# Reading a nanobody interface, mutation by mutation

The target is a bacterial PspA-associated domain-containing protein, or possibly one domain of it. Its binding site consists mostly of loops, with a few strand and helix residues.

Target sequence: MIVRIATEGQYKLADEAADRLNKLDNDAVAAAEAGDEPRFLELFAQIISVIRTEGTPLPADELHGSDVIVPPPDTSYEEARHEFTGDGLIPG

Starting nanobody sequence: QLQLVESGGGLVQAGGSMRLSCAASRNTANDEVGWHRQAPGKQRELVAMIDYGDTEFADSVKGRFTISRDNTKNTVYLQMNSLKVEDTAVYYCAAKKYMRTDTYWGQGTQVTVSS

Co-folded model of the target and the binder:
């Protein structure tokens, strides 16, 4: 799984890290739907942390299409919560 | 939802130039937008990408193709210079939203480079 953190770069995630990311995304969608700003921001920070700490950075000069793109880490709550909607990362 | 429409394809002589347009139904400034191509009998390949202001290209087109975005027109452009017969393909634009795994595709535009 190739994940881009917007404005930062791309990371390669193994299946276990991708599964954790998917669960965090589902929880963040639920927090956004509930209007729970503190919980949403905590989950968004955890999504960024999983990618940065469990992912392997890809070189910036290589062409890779991303499977998932995550908003910039400094995105405001109001902007970020609108990106966390629907069925999450793995629909169905 | 997001709709993408490619245009600008056609017939061009080798060594020539052509600009493709990918018009979107909404602003794609926060999307990763890529140009892919599929030659007859080959698999579709990513050739150019833009994410915010960062661009990257496949080795086969690096130095000949450039990609740009006009957010006032919701359009991404692929400028193709020094075209070769091997660049003959159907060119597709594709976009990904934040936090989505599905990709939005256009219908494609044919580019034919004659020798």
């Amino acid at each position: 799984m190739i994940v881009r953190i917007a404005t930062e770069g791309q990371y390669k995630l193994a299946d276990e890290a991708a599964d954790r990311l998917n669960k965090l995304d589902n929880d963040a969608v639920a927090a956004a739907e509930a209007g729970d700003e503190p919980r949403f921001l905590e989950l968004f920070a955890q999504i960024i942390s999983v990618i940065r700490t469990e992912g392997t950075p890809l070189p910036a000069d290589e062409l890779h299409g991303s499977d998932v793109i995550v908003p910039p880490p400094d995105t405001s709550y109001e902007e970020a919560r609108h990106e966390f909607t629907g069925d999450g990362l793995i629909p169905g | 939802q997001l709709q993408l429409v490619e245009s600008g394809g056609g017939l061009v002589q080798a060594g020539g130039s052509m600009r493709l347009s990918c018009a979107a139904s909404r602003n794609t400034a926060n999307d990763e937008v890529g140009w892919h191509r599929q030659a007859p009998g080959k698999q579709r390949e990513l050739v150019a990408m833009i994410d915010y202001g960062d661009t990257e290209f496949a080795d086969s087109v690096k130095g000949r193709f450039t990609i740009s975005r006009d957010n006032t027109k919701n359009t991404v452009y692929l400028q193709m210079n020094s075209l070769k017969v091997e660049d003959t393909a159907v060119y597709y634009c594709a976009a990904k939203k934040y936090m989505r795994t599905d990709t939005y595709w256009g219908q494609g535009t044919q580019v034919t480079v004659s020798s």

All structures and binding outcomes here come from computational prediction, not from laboratory measurement. Residues are numbered sequentially along each chain, without an antibody numbering scheme, and CDR1, CDR2 and CDR3 are the nanobody's binding loops. Each trial mutates the running best and is compared with it; only improvements carry forward.

## CDR3 and its surroundings

What does F57I/K96V do to the starting design? Predicted affinity decreases. Binder Lys96 lies against target Ser66 and Asp67 and hydrogen-bonds to the Asp67 backbone, whereas valine touches Val68 and Ile69 instead. Binder position 57 only grazes target Leu63 either way. The lost bond is a plausible cause, but the two mutations are not separated.

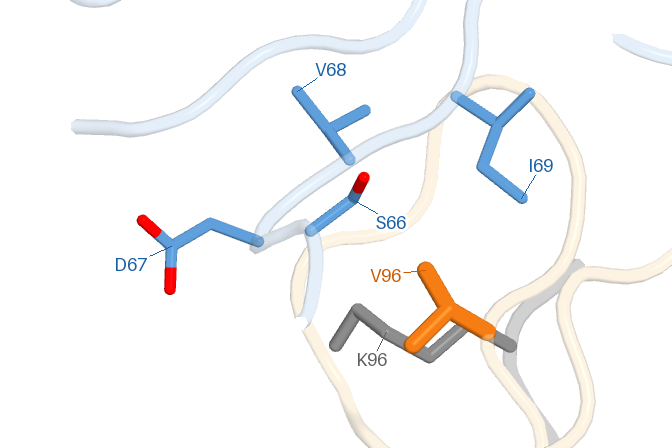
K96V, with the old side chain gray, the new one orange, and target Ser66, Asp67, Val68 and Ile69 blue. Dashes in these pictures mark polar contacts in a single prediction; a bond that most other predictions lack is treated as absent in the text.

How does the charge-preserving pair R100K/D102E fare? It is expected to give a stronger binder and becomes the running best. Binder Arg100 merely brushes target Asp67, Val68 and Leu89, while lysine hydrogen-bonds to both the backbone and side chain of target Thr85. Binder position 102 makes no lasting contact in either form. The new bonds may explain the gain, though the credit belongs to the pair.

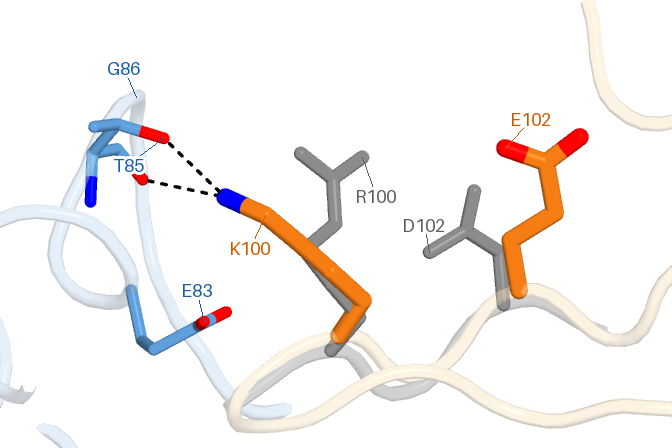
R100K/D102E with target Glu83, Thr85 and Gly86.

Can arginine stand in for lysine, as K96R? Predicted affinity decreases. Arginine keeps the bond to the target's Asp67 backbone and adds one to that of Ser66. However, binder Glu32 loses its own bond to the Ser66 backbone, and binder Glu56 leaves target Asp61. The larger group may unsettle neighbouring contacts.

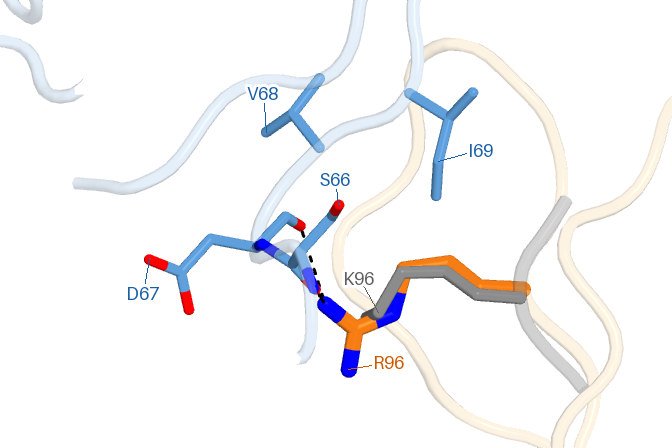
K96R with target Ser66, Asp67, Val68 and Ile69.

What follows from M99D? A far weaker binder is expected. Binder Met99 nestles among target Asp25, Val70, Pro71, Phe84 and Leu89. Aspartate retains the backbone-to-backbone hydrogen bond with target Ile69, but loses Val70 and Pro71 and brings a negative charge close to Asp25. Repulsion and the cost of placing a charge in largely nonpolar surroundings probably both contribute.

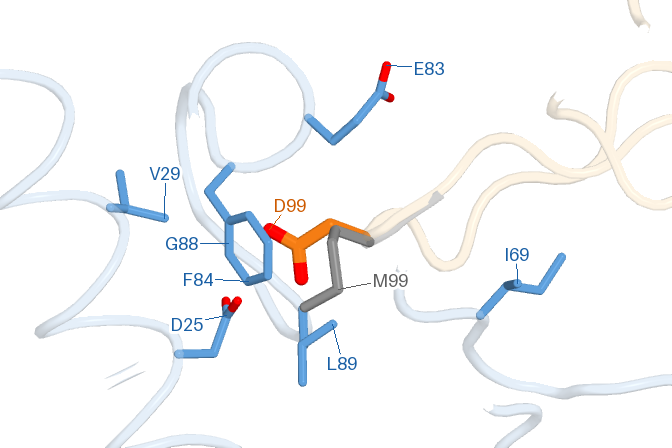
M99D with target Asp25, Ile69, Phe84 and Leu89.

## CDR1 and the region around target Arg4

Does shortening an acidic side chain with E32D matter? Predicted affinity stays about the same. Binder Glu32 forms a salt bridge with target Arg4, hydrogen-bonds to Ser66 and touches Ile69. Aspartate keeps the bridge and the Ile69 contact but drops the Ser66 bonds, which suggests they are dispensable.

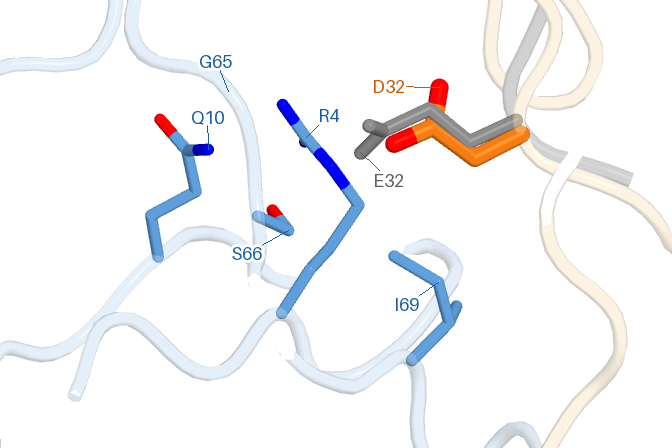
E32D with target Arg4, Ser66 and Ile69.

What if E32Y removes that charge altogether? Again, predicted affinity hardly moves. Tyrosine retains only the contact with target Ile69, and a few CDR2 contacts disappear. Binder Glu56 now forms a salt bridge with target Arg4, possibly compensating for the one lost.

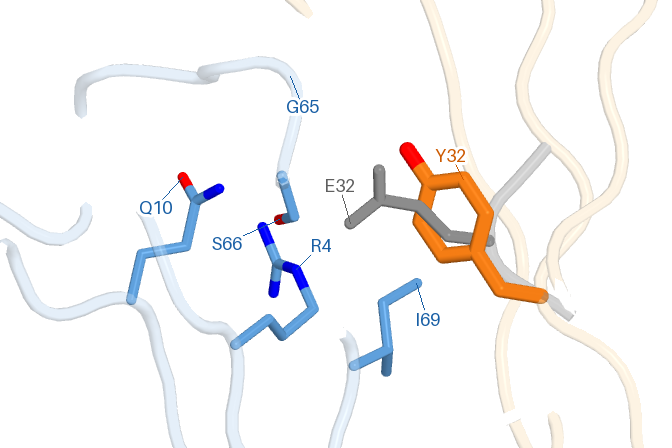
E32Y with target Arg4, Ser66 and Ile69.

What is the effect of T28I, elsewhere in CDR1? Predicted affinity increases greatly, and this design becomes the running best. Neither threonine nor isoleucine touches the target consistently, and the only contact change is that binder Tyr98 leaves target Pro72. The contacts do not explain this gain.

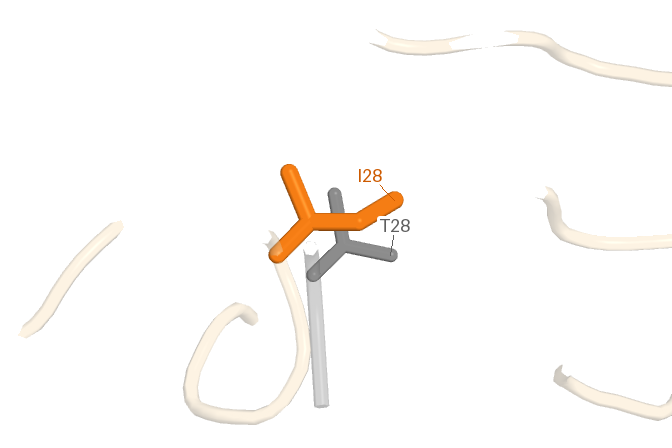
T28I, with no target residue near enough to be drawn.

How does M49K in CDR2 compare? It is expected to be a much weaker binder. Lysine preserves methionine's contact with target Leu63 and adds a hydrogen bond to the His64 backbone, but puts a positive charge near Arg4. That repulsion seems to outweigh both the new bond and a salt bridge gained between binder Asp51 and target Arg4.

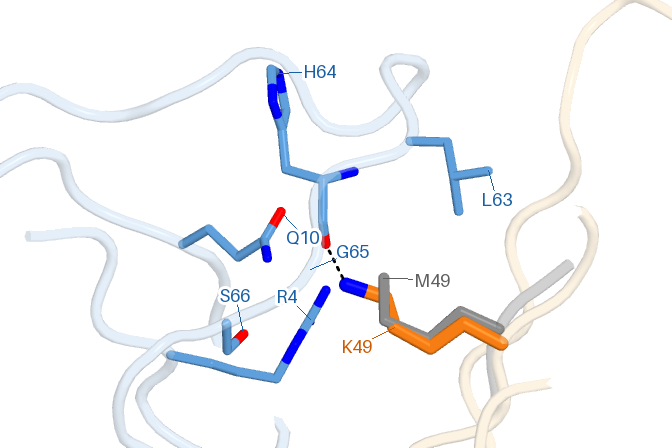
M49K with target Arg4, Leu63 and His64.

## The CDR2 and CDR3 contact surfaces

What comes of E56D/K100R? Predicted affinity is essentially unchanged. The shorter acid at binder position 56 keeps target Leu63 but no longer reaches Asp61. Binder Arg100 trades lysine's bond to the target Thr85 backbone for bonds to the Thr85 side chain and Glu83 backbone. These effects may be small, or may cancel.

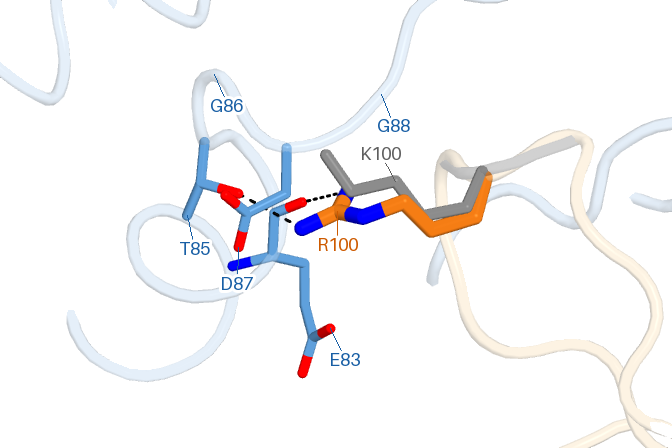
K100R with target Glu83, Thr85 and Gly88.

What happens when D31Y/Y52N adds one tyrosine and removes another? Predicted affinity increases, and both mutations join the running best. Binder position 31 has no stable contact before or after. Binder Tyr52 touches target Ala6, Thr7 and Pro72, while asparagine keeps only Thr7. Elsewhere, binder Asn30 gains a hydrogen bond to target Glu83, and binder Met49 meets target Arg4. The benefit may be indirect, and cannot be assigned to either mutation alone.

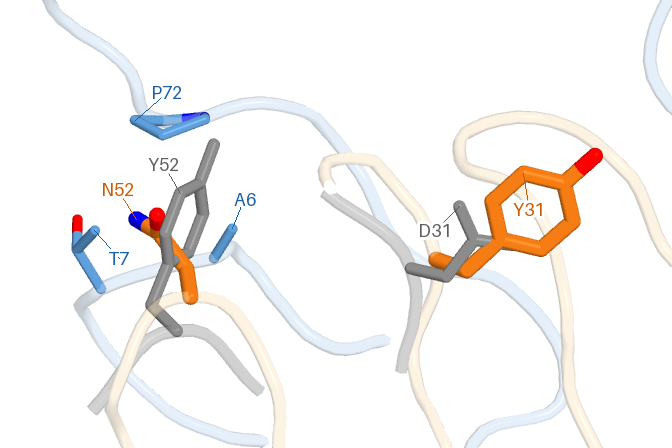
D31Y/Y52N with target Ala6, Thr7 and Pro72.

How does the interface respond to Y98V? Predicted affinity decreases sharply. Binder Tyr98 rests against target Ala6, Ile69 and Pro71. Valine keeps the latter two and picks up Val70 and Glu83, but loses Ala6, while binder Asn52 parts from target Thr7. A small branched side chain probably cannot cover this nonpolar patch as a broad ring does.

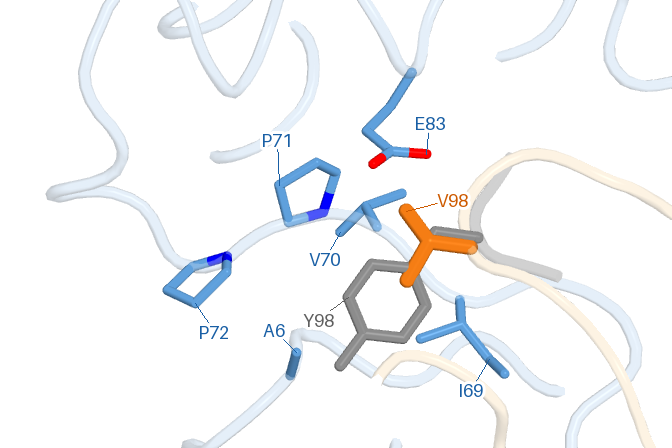
Y98V with target Ala6, Ile69, Val70, Pro71 and Glu83.

Does the extra bulk of A58V make a difference? The design is expected to bind about as well as the running best. Both alanine and valine only skim target Leu63, so the added carbons apparently find little to engage.

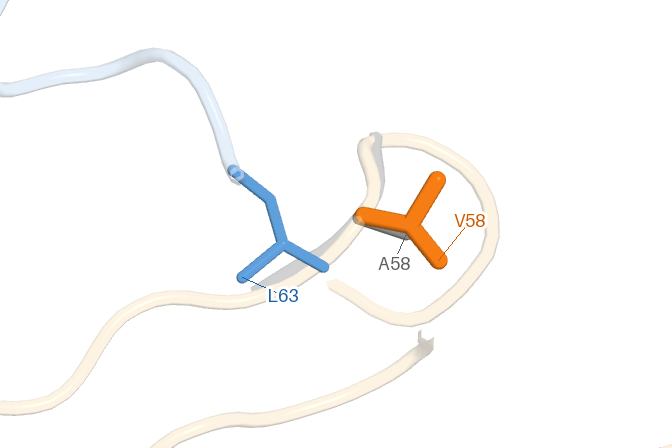
A58V with target Leu63.

What about changing two neighbours with Y98W/M99N? A much weaker binder is expected. Tryptophan retains tyrosine's contacts and adds target Pro72. Asparagine keeps the backbone bond to target Ile69 and gains hydrogen bonds to Asp25 and the Glu83 backbone, but loses Val70 and Pro71. Polar bonds may be a poor exchange for methionine's nonpolar fit, although tryptophan could share the blame.

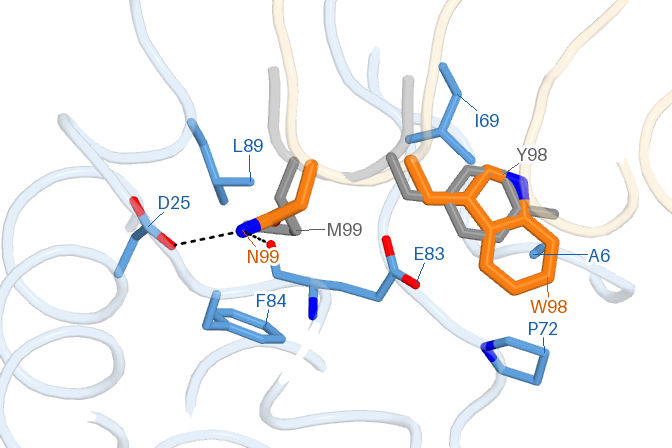
Y98W/M99N with target Ala6, Asp25, Ile69, Pro72 and Glu83.

Where does N30H/M99F land, with position 99 still hydrophobic? Predicted affinity decreases greatly. Histidine maintains hydrogen bonding to target Glu83. Phenylalanine reaches target Val29, Phe40, Phe44 and Ile47 but gives up Glu83 and Leu89, and binder Lys100 loses its bond to target Thr85. The rigid ring may fit less comfortably than flexible methionine despite its new partners, though its effect is not isolated.

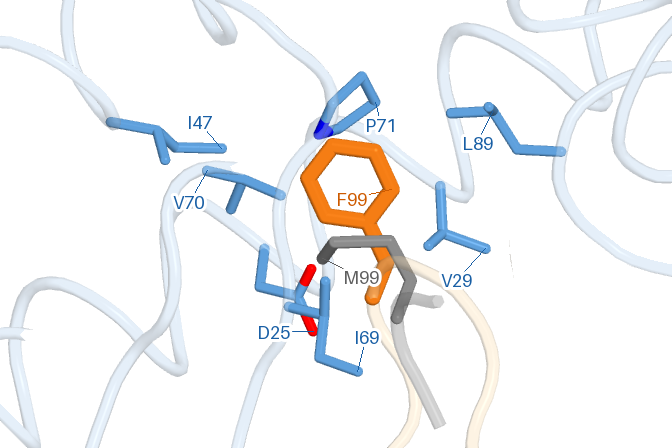
M99F with target Asp25, Val29, Ile47, Val70 and Pro71.

Can a different ring serve, as in Y98H? The result is expected to be a weaker binder. Histidine stays against target Ile69 and hydrogen-bonds to Glu83, but loses Ala6 and Pro71. Binder Asn30 also loses its hold on target Glu83. As with valine, poorer coverage of the nonpolar patch is a likely reason.

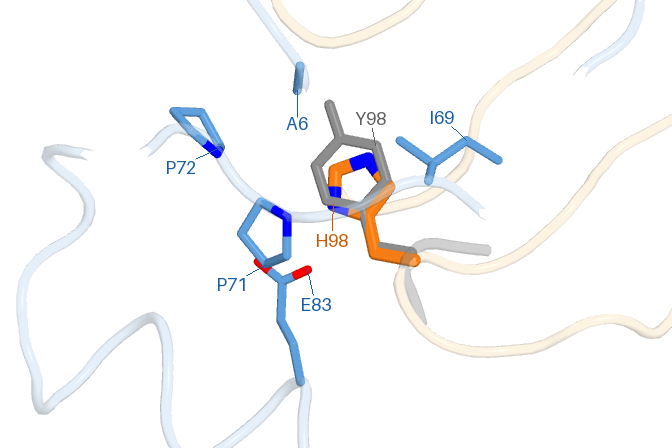
Y98H with target Ala6, Ile69, Pro71 and Glu83.

What does exchanging a ring for a charge do in F57R? Predicted affinity holds roughly steady. Either side chain makes only glancing contact with target Leu63, which may explain the tolerance. Binder Thr101 gains contact with target Leu89, to no evident benefit.

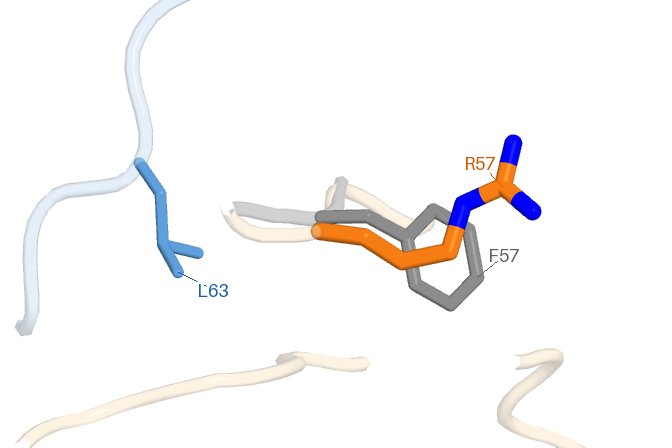
F57R with target Leu63.

## Around the target's charged side chains

How does the charge reversal E32R turn out? Predicted affinity decreases. Arginine touches target Ile69 but loses glutamate's bonds to Arg4 and Ser66, while binder Glu56 takes up a bridge to target Arg4. E32Y shows the same pattern without penalty, so the cost may come from positive charge near Arg4, or from binder Asn30 separating from target Glu83.

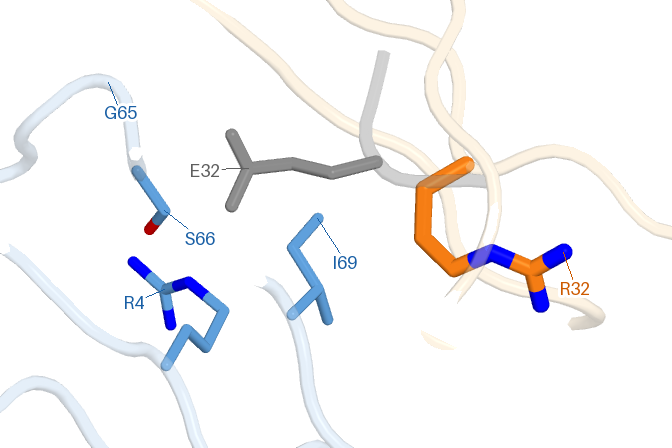
E32R with target Arg4, Ser66 and Ile69.

What results from N30R/M99F? It is expected to be a far weaker binder. Binder Arg30 replaces asparagine's hydrogen bond with salt bridges to target Glu79 and Glu83. Phenylalanine, however, loses methionine's contacts with target Asp25, Val70 and Leu89, and binder Tyr98 slips off target Pro71. Both pairs containing M99F fare badly, which implicates it without proving it responsible.

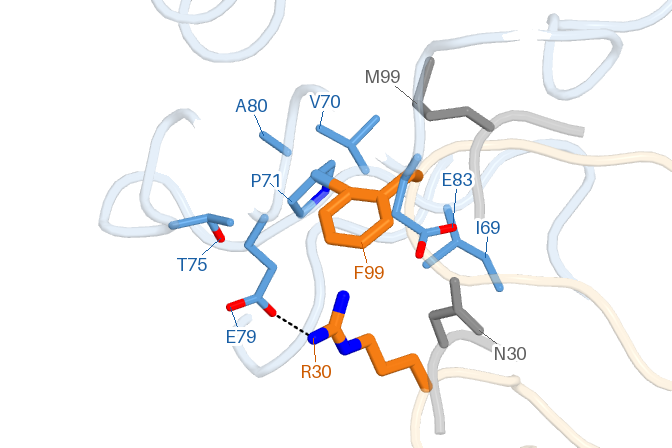
N30R/M99F with target Ile69, Pro71, Glu79 and Glu83.

How does E56D/K100R behave now that D31Y/Y52N is present? Predicted affinity again shows little change. Binder Asp56 keeps target Leu63 and loses Asp61. Binder Arg100 retains the bond to the target Thr85 backbone and adds bonds to its side chain and the Glu83 backbone, yet the pair brings no net gain.

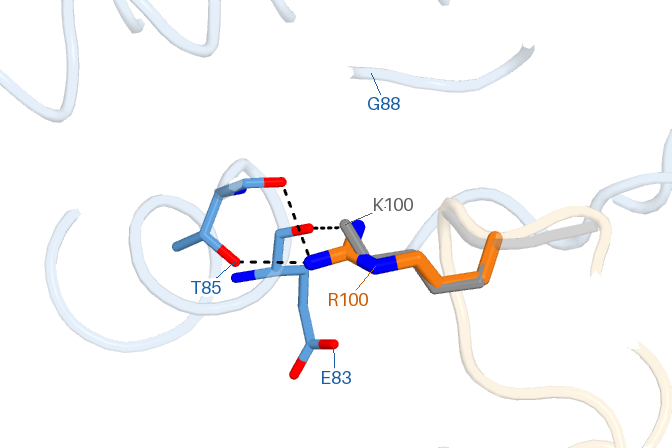
K100R with target Glu83, Thr85 and Gly88.

## The whole interface

The best design overall carries T28I/D31Y/Y52N/R100K/D102E. It is expected to be a far stronger binder than the start, and its interface is modelled with confidence.

Final sequence: QLQLVESGGGLVQAGGSMRLSCAASRNIANYEVGWHRQAPGKQRELVAMIDNGDTEFADSVKGRFTISRDNTKNTVYLQMNSLKVEDTAVYYCAAKKYMKTETYWGQGTQVTVSS

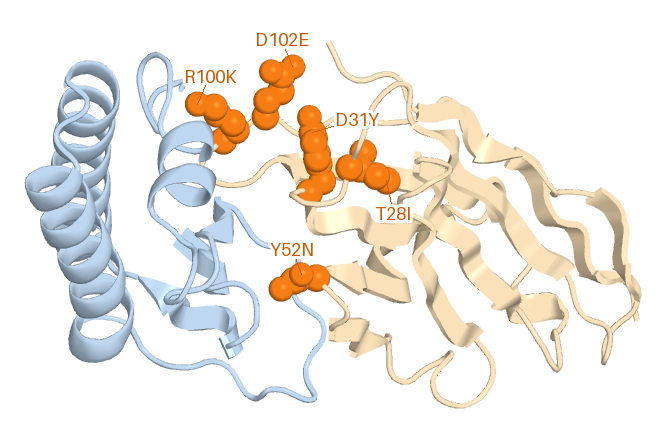
The final complex, with the target pale blue, the binder pale orange, and side chains that differ from the start as orange spheres.

The predictions favor an interface carried by CDR3. Binder Met99 supplies a flexible nonpolar side chain among target Val70, Pro71, Phe84 and Leu89, plus a backbone bond to Ile69. Binder Tyr98 supplies a broad aromatic ring across target Ala6, Ile69 and Pro71. Flanking them, binder position 96 prefers lysine, and position 100 accepts lysine or arginine bonded to target Thr85.

The predictions also favor binder Ile28, for reasons the contacts leave open, and the pairs Tyr31 with Asn52 and Lys100 with Glu102. Binder position 32 accepts either acid or tyrosine, while peripheral positions 57 and 58 tolerate the single mutations tried.

They disfavor positive charge near target Arg4, at binder positions 32 and 49, smaller side chains at 98, and an acid at 99. Every design that replaces Met99 has far lower predicted affinity, even when it gains hydrogen bonds or salt bridges.